# Supplementary Note: Sequential Redesign of a Minibinder against the Acetolactate Synthase Small Subunit

The target was the acetolactate synthase small subunit from a candidate-phyla bacterium; the sequence used may cover only one domain of it.

Target sequence: MFKIIIATVSNTPGVLNQVSSLLRRRNFNICSLTVAPMIDKNFSKMIINLEEGVDATQVSKHLHKLINVLKVSIYNGDSTDIILHESLFLKVNATRASRAEVLQFGAVYNATIVNLNNKDITFQYSAHPDKIQEFIEIMTTFGIKDVVQSGITAIGK

Starting minibinder sequence: GKYNKSFLEFLDSDTVKEFFELYEKKQKEEGGEASLFIKFEDGKLKLSIMDKDGKVLEEKIIELN

Predicted structure:
């Protein structure tokens, strides 16, 4: 199961570079990084999806050494203590031969059609990251023209 | 082995550092409501800055060899 780090950071210039340099120096592989605003605009949440096998405790220890990192929490990706969400715009080829199937898969996932023409269909889909990945994978067989993901957002219960 | 050294090397690259600076600028312009996303997928590093509604403000895709 993958691990997620949620860090609270100050909105100080260069804080992102400090974190990225740390990850590089310590060879902490990641799958994604999301930075999202907090209600208090002096701070941001940094959500780091760690690659499997990375020691999340070591990542946390090193992050805490950065003066602009105020809090670090570690979660399992399947933890009941966290709610995960991701948003997606997905533009899929929809030929005359494939359009009905593309529409059917869109309906199965309860994705919203936000644009439709004779060449492609664009979906908006918001769900757990696992479902986002499933939706992308199943649509790959039809040809994906464009993908825009908002990144993984997370909130503790 | 299992390490993605290309992604880590690019994460500390001038290109990504410039993108982080762009995000800091966009964050101020958007009143603190902008988001940043970075993902490694299929040999590509994707970077996006989005507004509060999920609209892409800036995007960069870096192909890794």
């Amino acid at each position: 199961m993958f691990k997620i780090i949620i860090a609270t950071v100050s909105n100080t210039p260069g804080v992102l570079n400090q974190v990225s340099s740390l990850l590089r120096r310590r060879n902490f592989n990641i799958c994604s990084l999301t930075v999202a605003p907090m209600i208090d605009k002096n701070f941001s949440k940094m959500i780091i999806n760690l690659e499997e096998g990375v020691d999340a405790t070591q990542v946390s220890k090193h992050l805490h050494k950065l003066i602009n990192v105020l809090k670090v929490s570690i979660y399992n990706g399947d933890s009941t203590d966290i709610i995960l969400h991701e948003s997606l715009f997905l533009k899929v080829n929809a030929t005359r031969a494939s359009r009905a199937e593309v529409l059917q898969f869109g309906a199965v996932y309860n994705a919203t059609i936000v644009n439709l023409n004779n060449k492609d269909i664009t979906f908006q889909y918001s769900a757990h990251p696992d479902k986002i990945q499933e939706f992308i994978e199943i649509m790959t067989t039809f040809g994906i023209k464009d993908v825009v993901q908002s990144g993984i957002t997370a909130i503790g219960k | 082995g299992k390490y993605n050294k290309s992604f880590l090397e690019f994460l500390d690259s001038d290109t990504v550092k410039e993108f982080f600076e762009l995000y800091e600028k966009k964050q101020k312009e958007e009143g603190g409501e902008a988001s940043l996303f970075i993902k490694f997928e299929d040999g590509k590093l994707k970077l996006s800055i989005m507004d509060k509604d999920g609209k892409v403000l800036e995007e960069k895709i870096i192909e890794l060899n």

All structures and binding outcomes described here were computed from predicted models, not measured, so whether any of these designs binds in reality is unknown.

## 1. M50L

The first mutation was M50L, in the second strand of the binder. In the starting design, which served as the first incumbent, Met50 rested against Ser150 of the target. The new design was predicted to bind about as well as the incumbent, and the mutation was not carried forward. Leu50 kept the contact with Ser150. Both side chains are nonpolar and similar in size, which probably explains the small effect. Elsewhere, binder Phe40 gained contacts with target Ile30 and Cys31, while Phe7 lost its contact with Ile30.

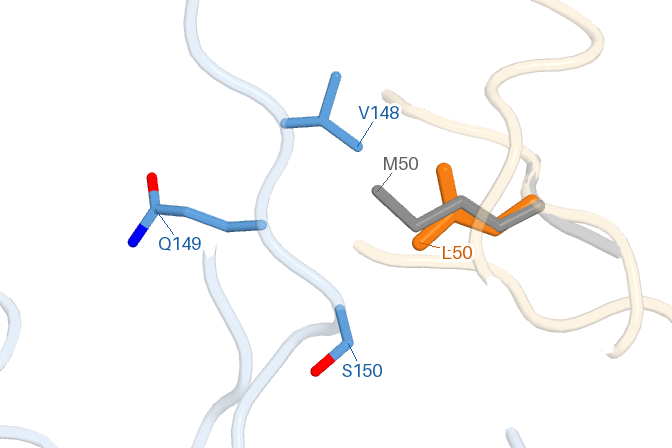
Close-up of M50L, with the old side chain in gray, the new one in orange and target residues Val148, Gln149 and Ser150 in blue. Here and below, any dashes link polar atoms that lie close in one sampled model; the description keeps to bonds found in a majority of the models.

## 2. Q27M

Q27M was made in the second helix of the starting design, still the incumbent. Gln27 sat at the margin of the interface, with only slight contact to target Pro37 and Ser44. Predicted affinity was essentially unchanged, and Gln27 was retained. Met27 made a firmer contact with Pro37, and the backbone of binder Leu11 gained a hydrogen bond to Ser20. A nonpolar side chain can rest favorably against proline, but at this edge the extra contact apparently added little.

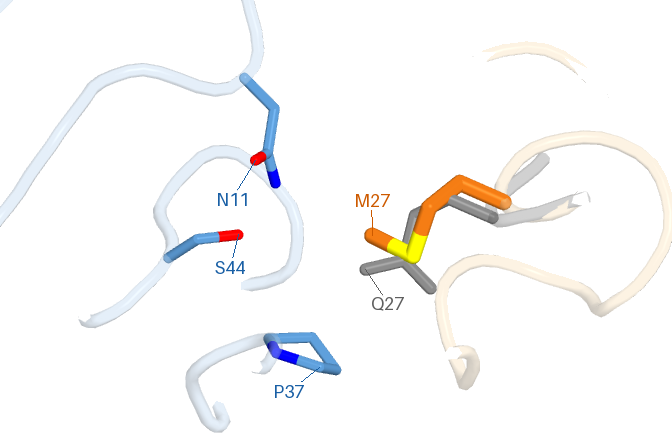
Close-up of Q27M, with target residues Asn11, Pro37 and Ser44.

## 3. Y3W/G32S

Two mutations were combined here: Y3W, in the loop before the first helix, and G32S, in the loop leading into the first strand. Tyr3 had made a marginal contact with target Asn29, and Gly32 had lain close to Pro37 and Lys41 without engaging either firmly. The pair ranked level with the incumbent, so neither mutation was kept. Trp3 made no lasting contact with the target, whereas Ser32 settled against Lys41. Leu11 gained a backbone hydrogen bond to Ser20, and Leu8 lost its contact with Phe28. These small gains and losses may have offset one another, but the design does not separate the two mutations.

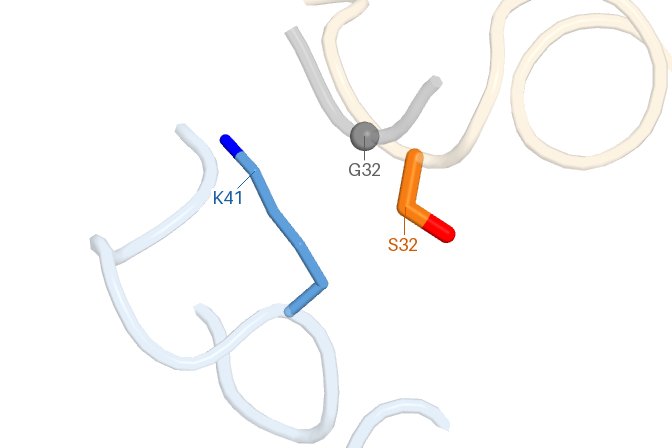
Close-up of G32S, with target residue Lys41.

## 4. V56I

V56I changed a loop residue near the end of the binder. Val56 had only grazed target Val148. The design was predicted to bind no better and no worse than the incumbent, and Val56 stayed. Ile56, which is larger by one methylene group, made a fuller contact with Val148. The likely reading is that a little more nonpolar surface at this peripheral spot was worth too little to change the ranking.

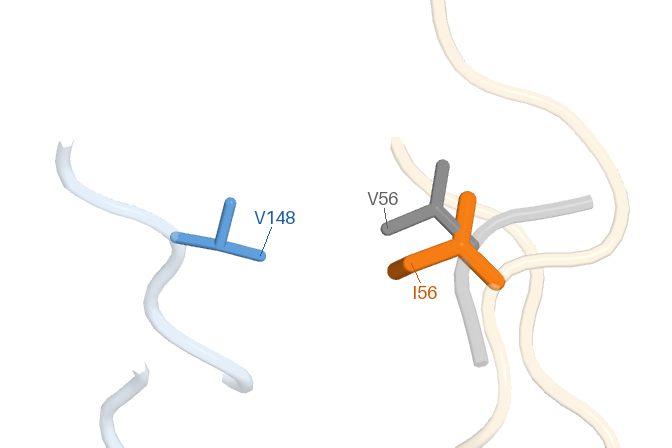
Close-up of V56I, with target residue Val148.

## 5. G54E

G54E placed a charged side chain in the loop after the second strand. Gly54, which has no side chain beyond hydrogen, had come only loosely near target Phe89. This design ranked better than the incumbent and replaced it, so Glu54 was carried forward. Glu54 formed a hydrogen bond to target Ser87. The gain probably reflects a polar side chain reaching a polar partner that glycine could not engage.

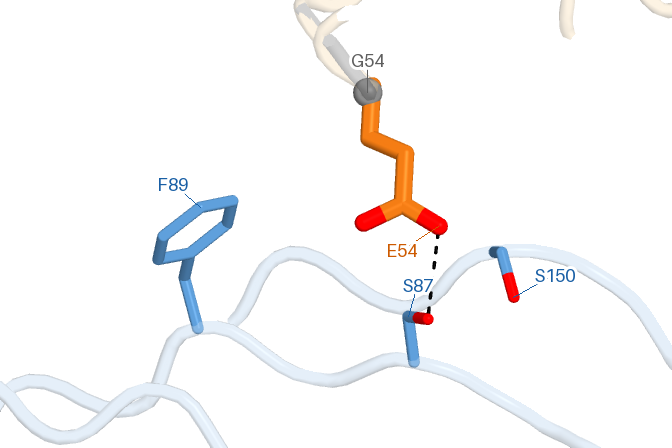
Close-up of G54E, with target residues Ser87, Phe89 and Ser150.

## 6. L8I/S35T

With Glu54 in place, L8I in the first helix was combined with S35T in the first strand. Leu8 had touched target Leu23, Arg24, Asn27, Phe28 and Asn29. Ser35 had made light contact with Val35, Ala36 and Pro37. The double mutant was predicted to bind worse, and the incumbent was unchanged. Ile8 kept most of its predecessor's contacts but lost Asn27, while Thr35 rested more firmly against Ala36. Elsewhere, Phe20 gained a contact with Leu33, and Phe37 lost one with Thr34. The contacts do not clearly explain the decline, and this design alone cannot assign it to either mutation.

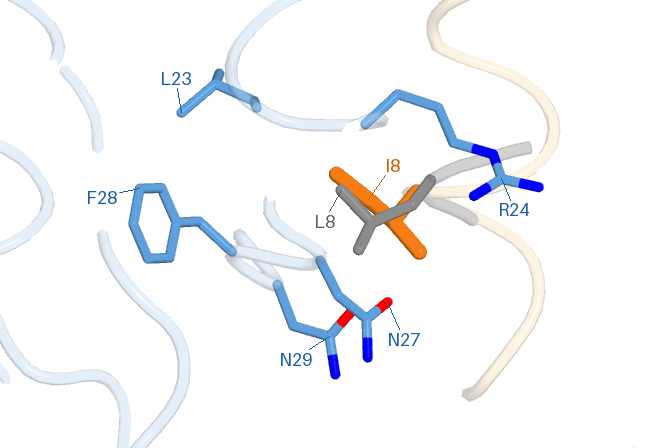
Close-up of L8I, with target residues Leu23, Arg24, Asn27, Phe28 and Asn29.

## 7. L8V

L8V tested position 8 by itself, again in the incumbent carrying Glu54. Leu8 still had the contacts described above, with Leu23, Arg24, Asn27, Phe28 and Asn29. Predicted affinity did not change appreciably, and leucine was kept. The smaller Val8 touched Arg24, Asn27 and Asn29 but no longer reached Leu23 or Phe28, and Leu11 lost its contact with Ser20. Position 8 therefore seemed to tolerate some loss of nonpolar contact, although the result offered no reason to replace leucine.

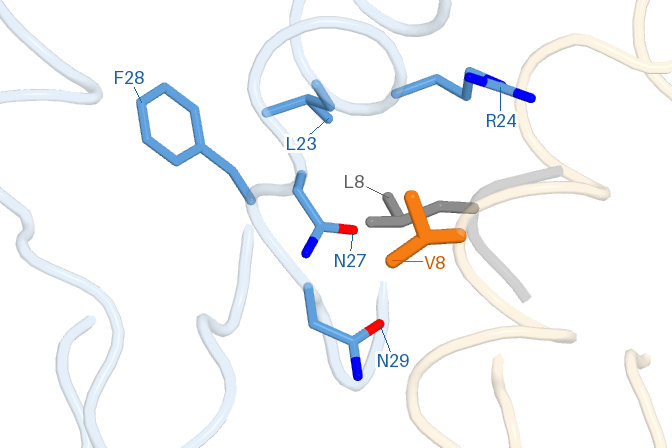
Close-up of L8V, with target residues Leu23, Arg24, Asn27, Phe28 and Asn29.

## 8. F7E

F7E replaced a large aromatic residue in the first helix with an acidic one. In the incumbent, Phe7 lay against target Ile30 and Cys31. The mutation was predicted to improve binding, and Glu7 joined Glu54 in the new incumbent. Glu7 itself made no lasting contact with the target. Instead, binder Leu36 gained a contact with Leu16, and Phe40 gained one with Ile30. The contacts at position 7 do not explain the improvement; at most, they suggest that the aromatic side chain there was dispensable.

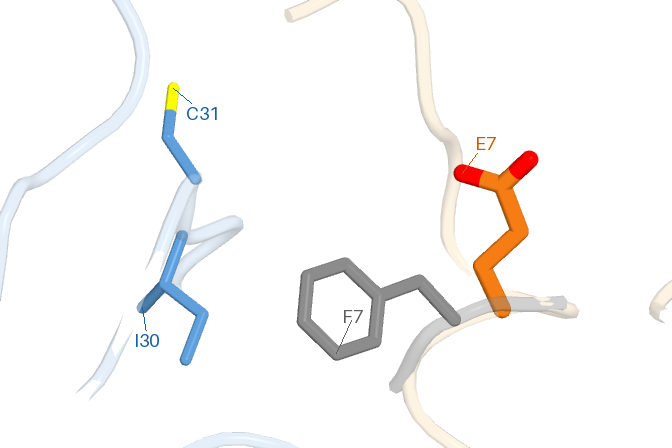
Close-up of F7E, with target residues Ile30 and Cys31.

## 9. E33T/F37A

This design joined E33T, in the loop before the first strand, to F37A, within that strand. Glu33 had formed a salt bridge with target Lys41, and Phe37 had rested against Ser150 and Gly151. The combination ranked worse than the incumbent, and both original residues were retained. Thr33 made only light contact with Pro37 and Lys41, and Ala37 came only loosely near Leu33, Thr34 and Ser150. There were compensating gains: a backbone hydrogen bond from Gly31 to Lys41 and a contact between Ser35 and Ala36. However, Leu8 lost Leu23, and Leu11 lost Ser20. Losing a charge pair and a large aromatic surface together plausibly weakened the modelled interface, but their separate costs remain unknown.

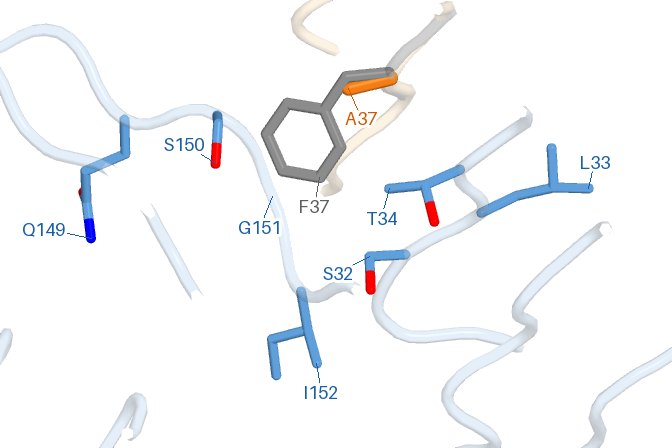
Close-up of F37A, with target residues Ser32, Leu33, Thr34, Gln149, Ser150, Gly151 and Ile152.

## 10. Q27R/I38M

Q27R in the second helix was paired with I38M in the first strand. Gln27 had only brushed target Ser44. Ile38 had contacted Leu33 through its side chain and formed a backbone-to-backbone hydrogen bond with the same residue. Predicted affinity increased, and both mutations entered the incumbent alongside Glu54 and Glu7. Arg27 reached Asn11, while Met38 preserved both kinds of contact with Leu33. Leu11 gained a backbone hydrogen bond to Ser20 but lost its packing there, Leu8 lost Leu23, and Leu36 lost Leu16. The long, polar arginine may have helped by engaging polar Asn11, but the gain belongs to the pair and cannot be divided between them.

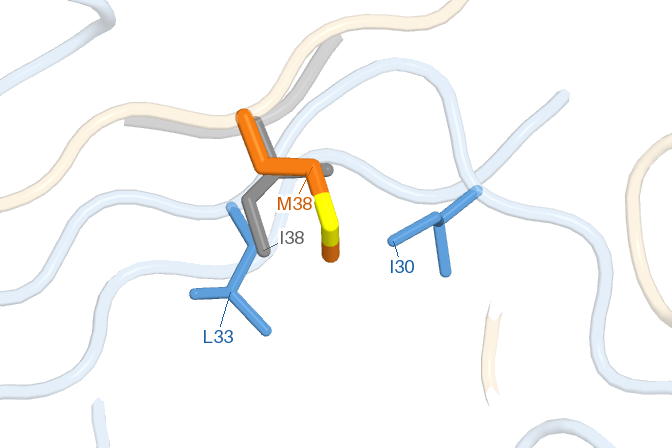
Close-up of I38M, with target residues Ile30 and Leu33.

## 11. S35T/V56I

Two mutations seen earlier in other settings, S35T and V56I, were brought together in the updated incumbent. Ser35 made light contact with target Val35, Ala36 and Pro37, and Val56 had no lasting contact. The design ranked about equal to the incumbent, and neither mutation was carried forward. Thr35 kept the same loose surroundings and added a slight contact with Thr34, while Ile56 again met Val148. As before, a small nonpolar contact at position 56 brought no visible predicted advantage.

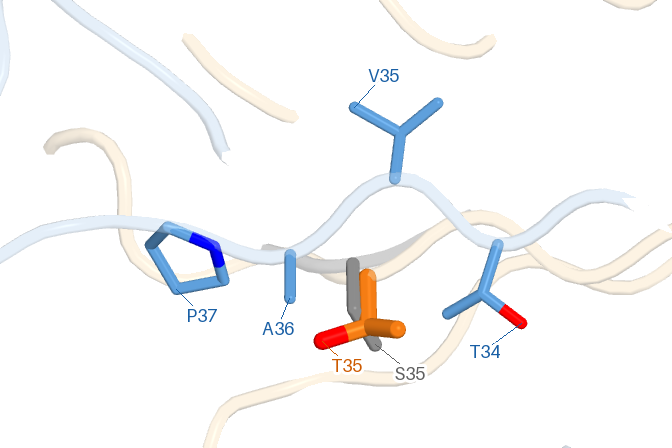
Close-up of S35T, with target residues Thr34, Val35, Ala36 and Pro37.

## 12. E9D

E9D shortened an acidic side chain in the first helix. In the incumbent, Glu9 made only slight contact with target Arg24. The predicted binding of the new design was much the same, and Glu9 remained. Asp9 formed a salt bridge with Arg24, and Leu11 gained contacts with Leu23 and Ile30. Since both residues carry a negative charge that suits arginine, the exchange may have changed little in substance, even though the modelled contact looked stronger.

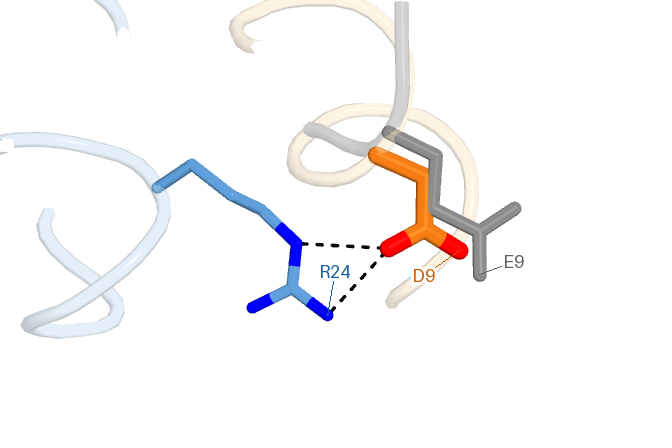
Close-up of E9D, with target residue Arg24.

## 13. M38Y

M38Y returned to the first strand, where Met38 packed against target Leu33 and paired with it through a backbone hydrogen bond. The design was predicted to bind far worse, and methionine was kept. Tyr38 retained the backbone hydrogen bond and the contact with Leu33, and even added Ile30. Elsewhere, Phe20 lost Ser20, and Phe40 lost Ile30. The contact at position 38 was therefore not missing. A bulky aromatic ring with a polar hydroxyl may simply suit this nonpolar site less well than the aliphatic isoleucine or the flexible methionine.

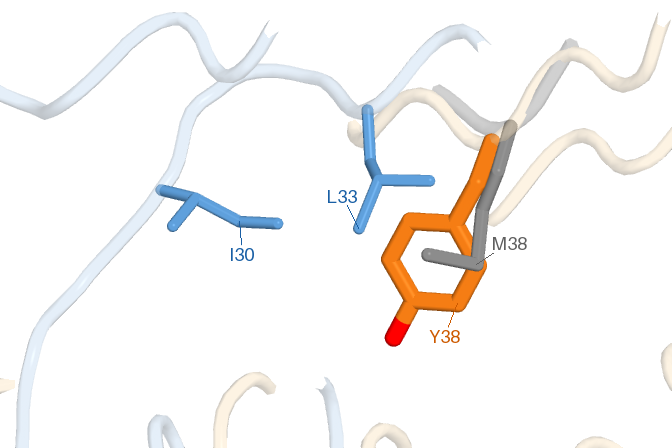
Close-up of M38Y, with target residues Ile30 and Leu33.

## 14. Y23R

Y23R put a positive charge in the second helix, where Tyr23 had packed against target Leu16 and Val35. Predicted affinity fell sharply, and tyrosine stayed in the incumbent. The model no longer gave a reliable placement of the binder on the target, so no new contacts can be described for Arg23. The likely reason is that a charged side chain is a poor substitute for an aromatic one facing two nonpolar residues.

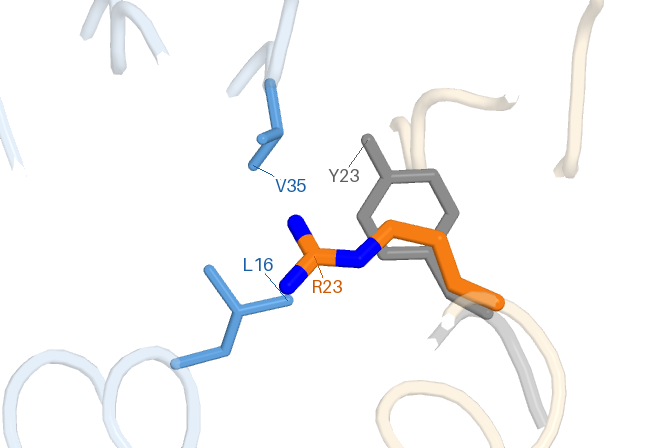
Close-up of Y23R, with the variant laid onto the earlier design's pose and target residues Leu16 and Val35.

## 15. S35T

S35T was now tested alone in the incumbent. Ser35 was in light contact with target Val35, Ala36 and Pro37. The mutation left the predicted ranking essentially where it was, and serine was retained. Thr35 stayed near the same three residues and came close to Thr34 as well. Serine and threonine share a hydroxyl and differ by one methyl group, a difference that seemed to matter little at this loosely held position.

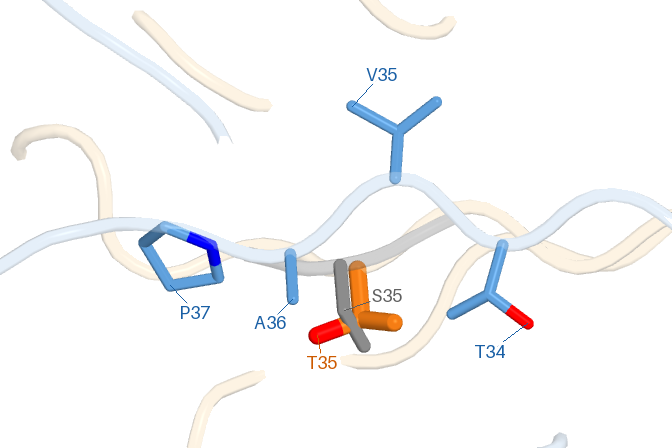
Close-up of S35T, with target residues Thr34, Val35, Ala36 and Pro37.

## 16. R27Q/G32V

The last design combined R27Q, which restored the original residue in the second helix, with G32V in the loop before the first strand. Arg27 had rested against target Asn11, and Gly32 had been only marginally close to Pro37 and Lys41. The pair ranked far worse than the incumbent, which therefore remained unchanged. Gln27 had only loose contact with Asn11, Pro37 and Ser44, and Val32 found no lasting partner. Tyr23 gained a hydrogen bond to the backbone of Val35, and Ser35 gained a contact with Ala36, but these did not rescue the prediction. Losing the arginine contact may have contributed, yet the size of the drop is not explained by the contacts, and the two mutations were not separated.

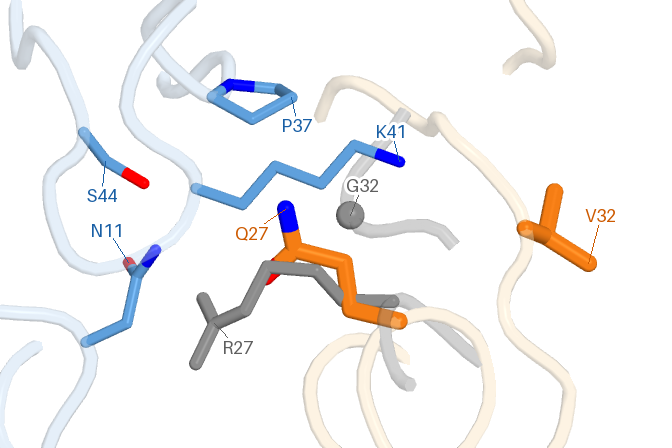
Close-up of R27Q/G32V, with target residues Asn11, Pro37, Lys41 and Ser44.

## The overall best design

The best design was the incumbent established by Q27R/I38M. It carried F7E, Q27R, I38M and G54E relative to the start, and was predicted to bind far better than the starting design.

Final minibinder sequence: GKYNKSELEFLDSDTVKEFFELYEKKRKEEGGEASLFMKFEDGKLKLSIMDKDEKVLEEKIIELN

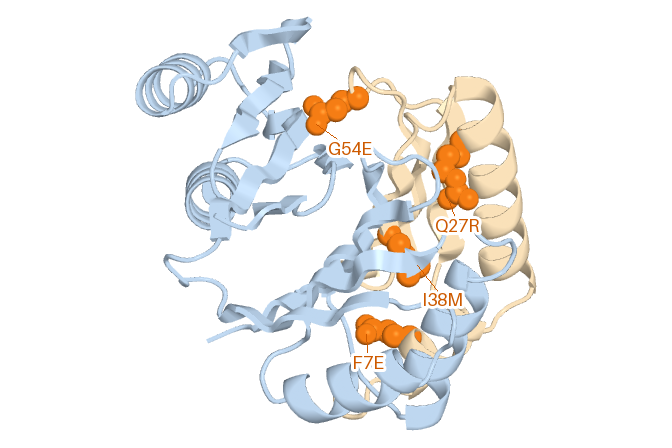
The whole final complex, with the target in pale blue, the binder in pale orange and the side chains that differ from the start shown as orange spheres.

## What this target wants from a binder

The predictions favor a binder whose second helix presents an aromatic residue to the target's nonpolar Leu16 and Val35. Tyr23 filled that role, and arginine there was strongly disfavored. Nearby, Phe20 met Leu16, Asn17 and Ser20, while Glu24 touched Pro13 and hydrogen-bonded to the backbone of Gly14. Neither was mutated, so their importance is inferred from contacts alone.

Along the first strand, backbone pairing with Cys31, Leu33 and Val35 formed a continuous feature of the final model. At position 38, facing Leu33, isoleucine and methionine were both acceptable, whereas tyrosine was strongly disfavored despite keeping its contacts. Contact alone is thus no guarantee of a good prediction. Keeping Phe37 beside Ser150 and Gly151, and Glu33 paired with Lys41, is also favored, though only their joint replacement was tested.

In the first helix, position 8 accepted leucine or valine; isoleucine appeared only in a poorer double mutant. An acidic residue at position 9 suits Arg24, with little to choose between glutamate and aspartate. Glutamate was favored over phenylalanine at position 7, although it lies near the target's Glu51, a like charge that may be worth relieving.

At the edges, glutamate at position 54 is favored for its hydrogen bond to Ser87. Arginine at position 27 is a reasonable choice near Asn11, but its benefit was never isolated. Valine at position 32 is best treated with caution for the same reason. Small nonpolar additions at positions 50 and 56, or a methyl group at position 35, offered no clear predicted gain.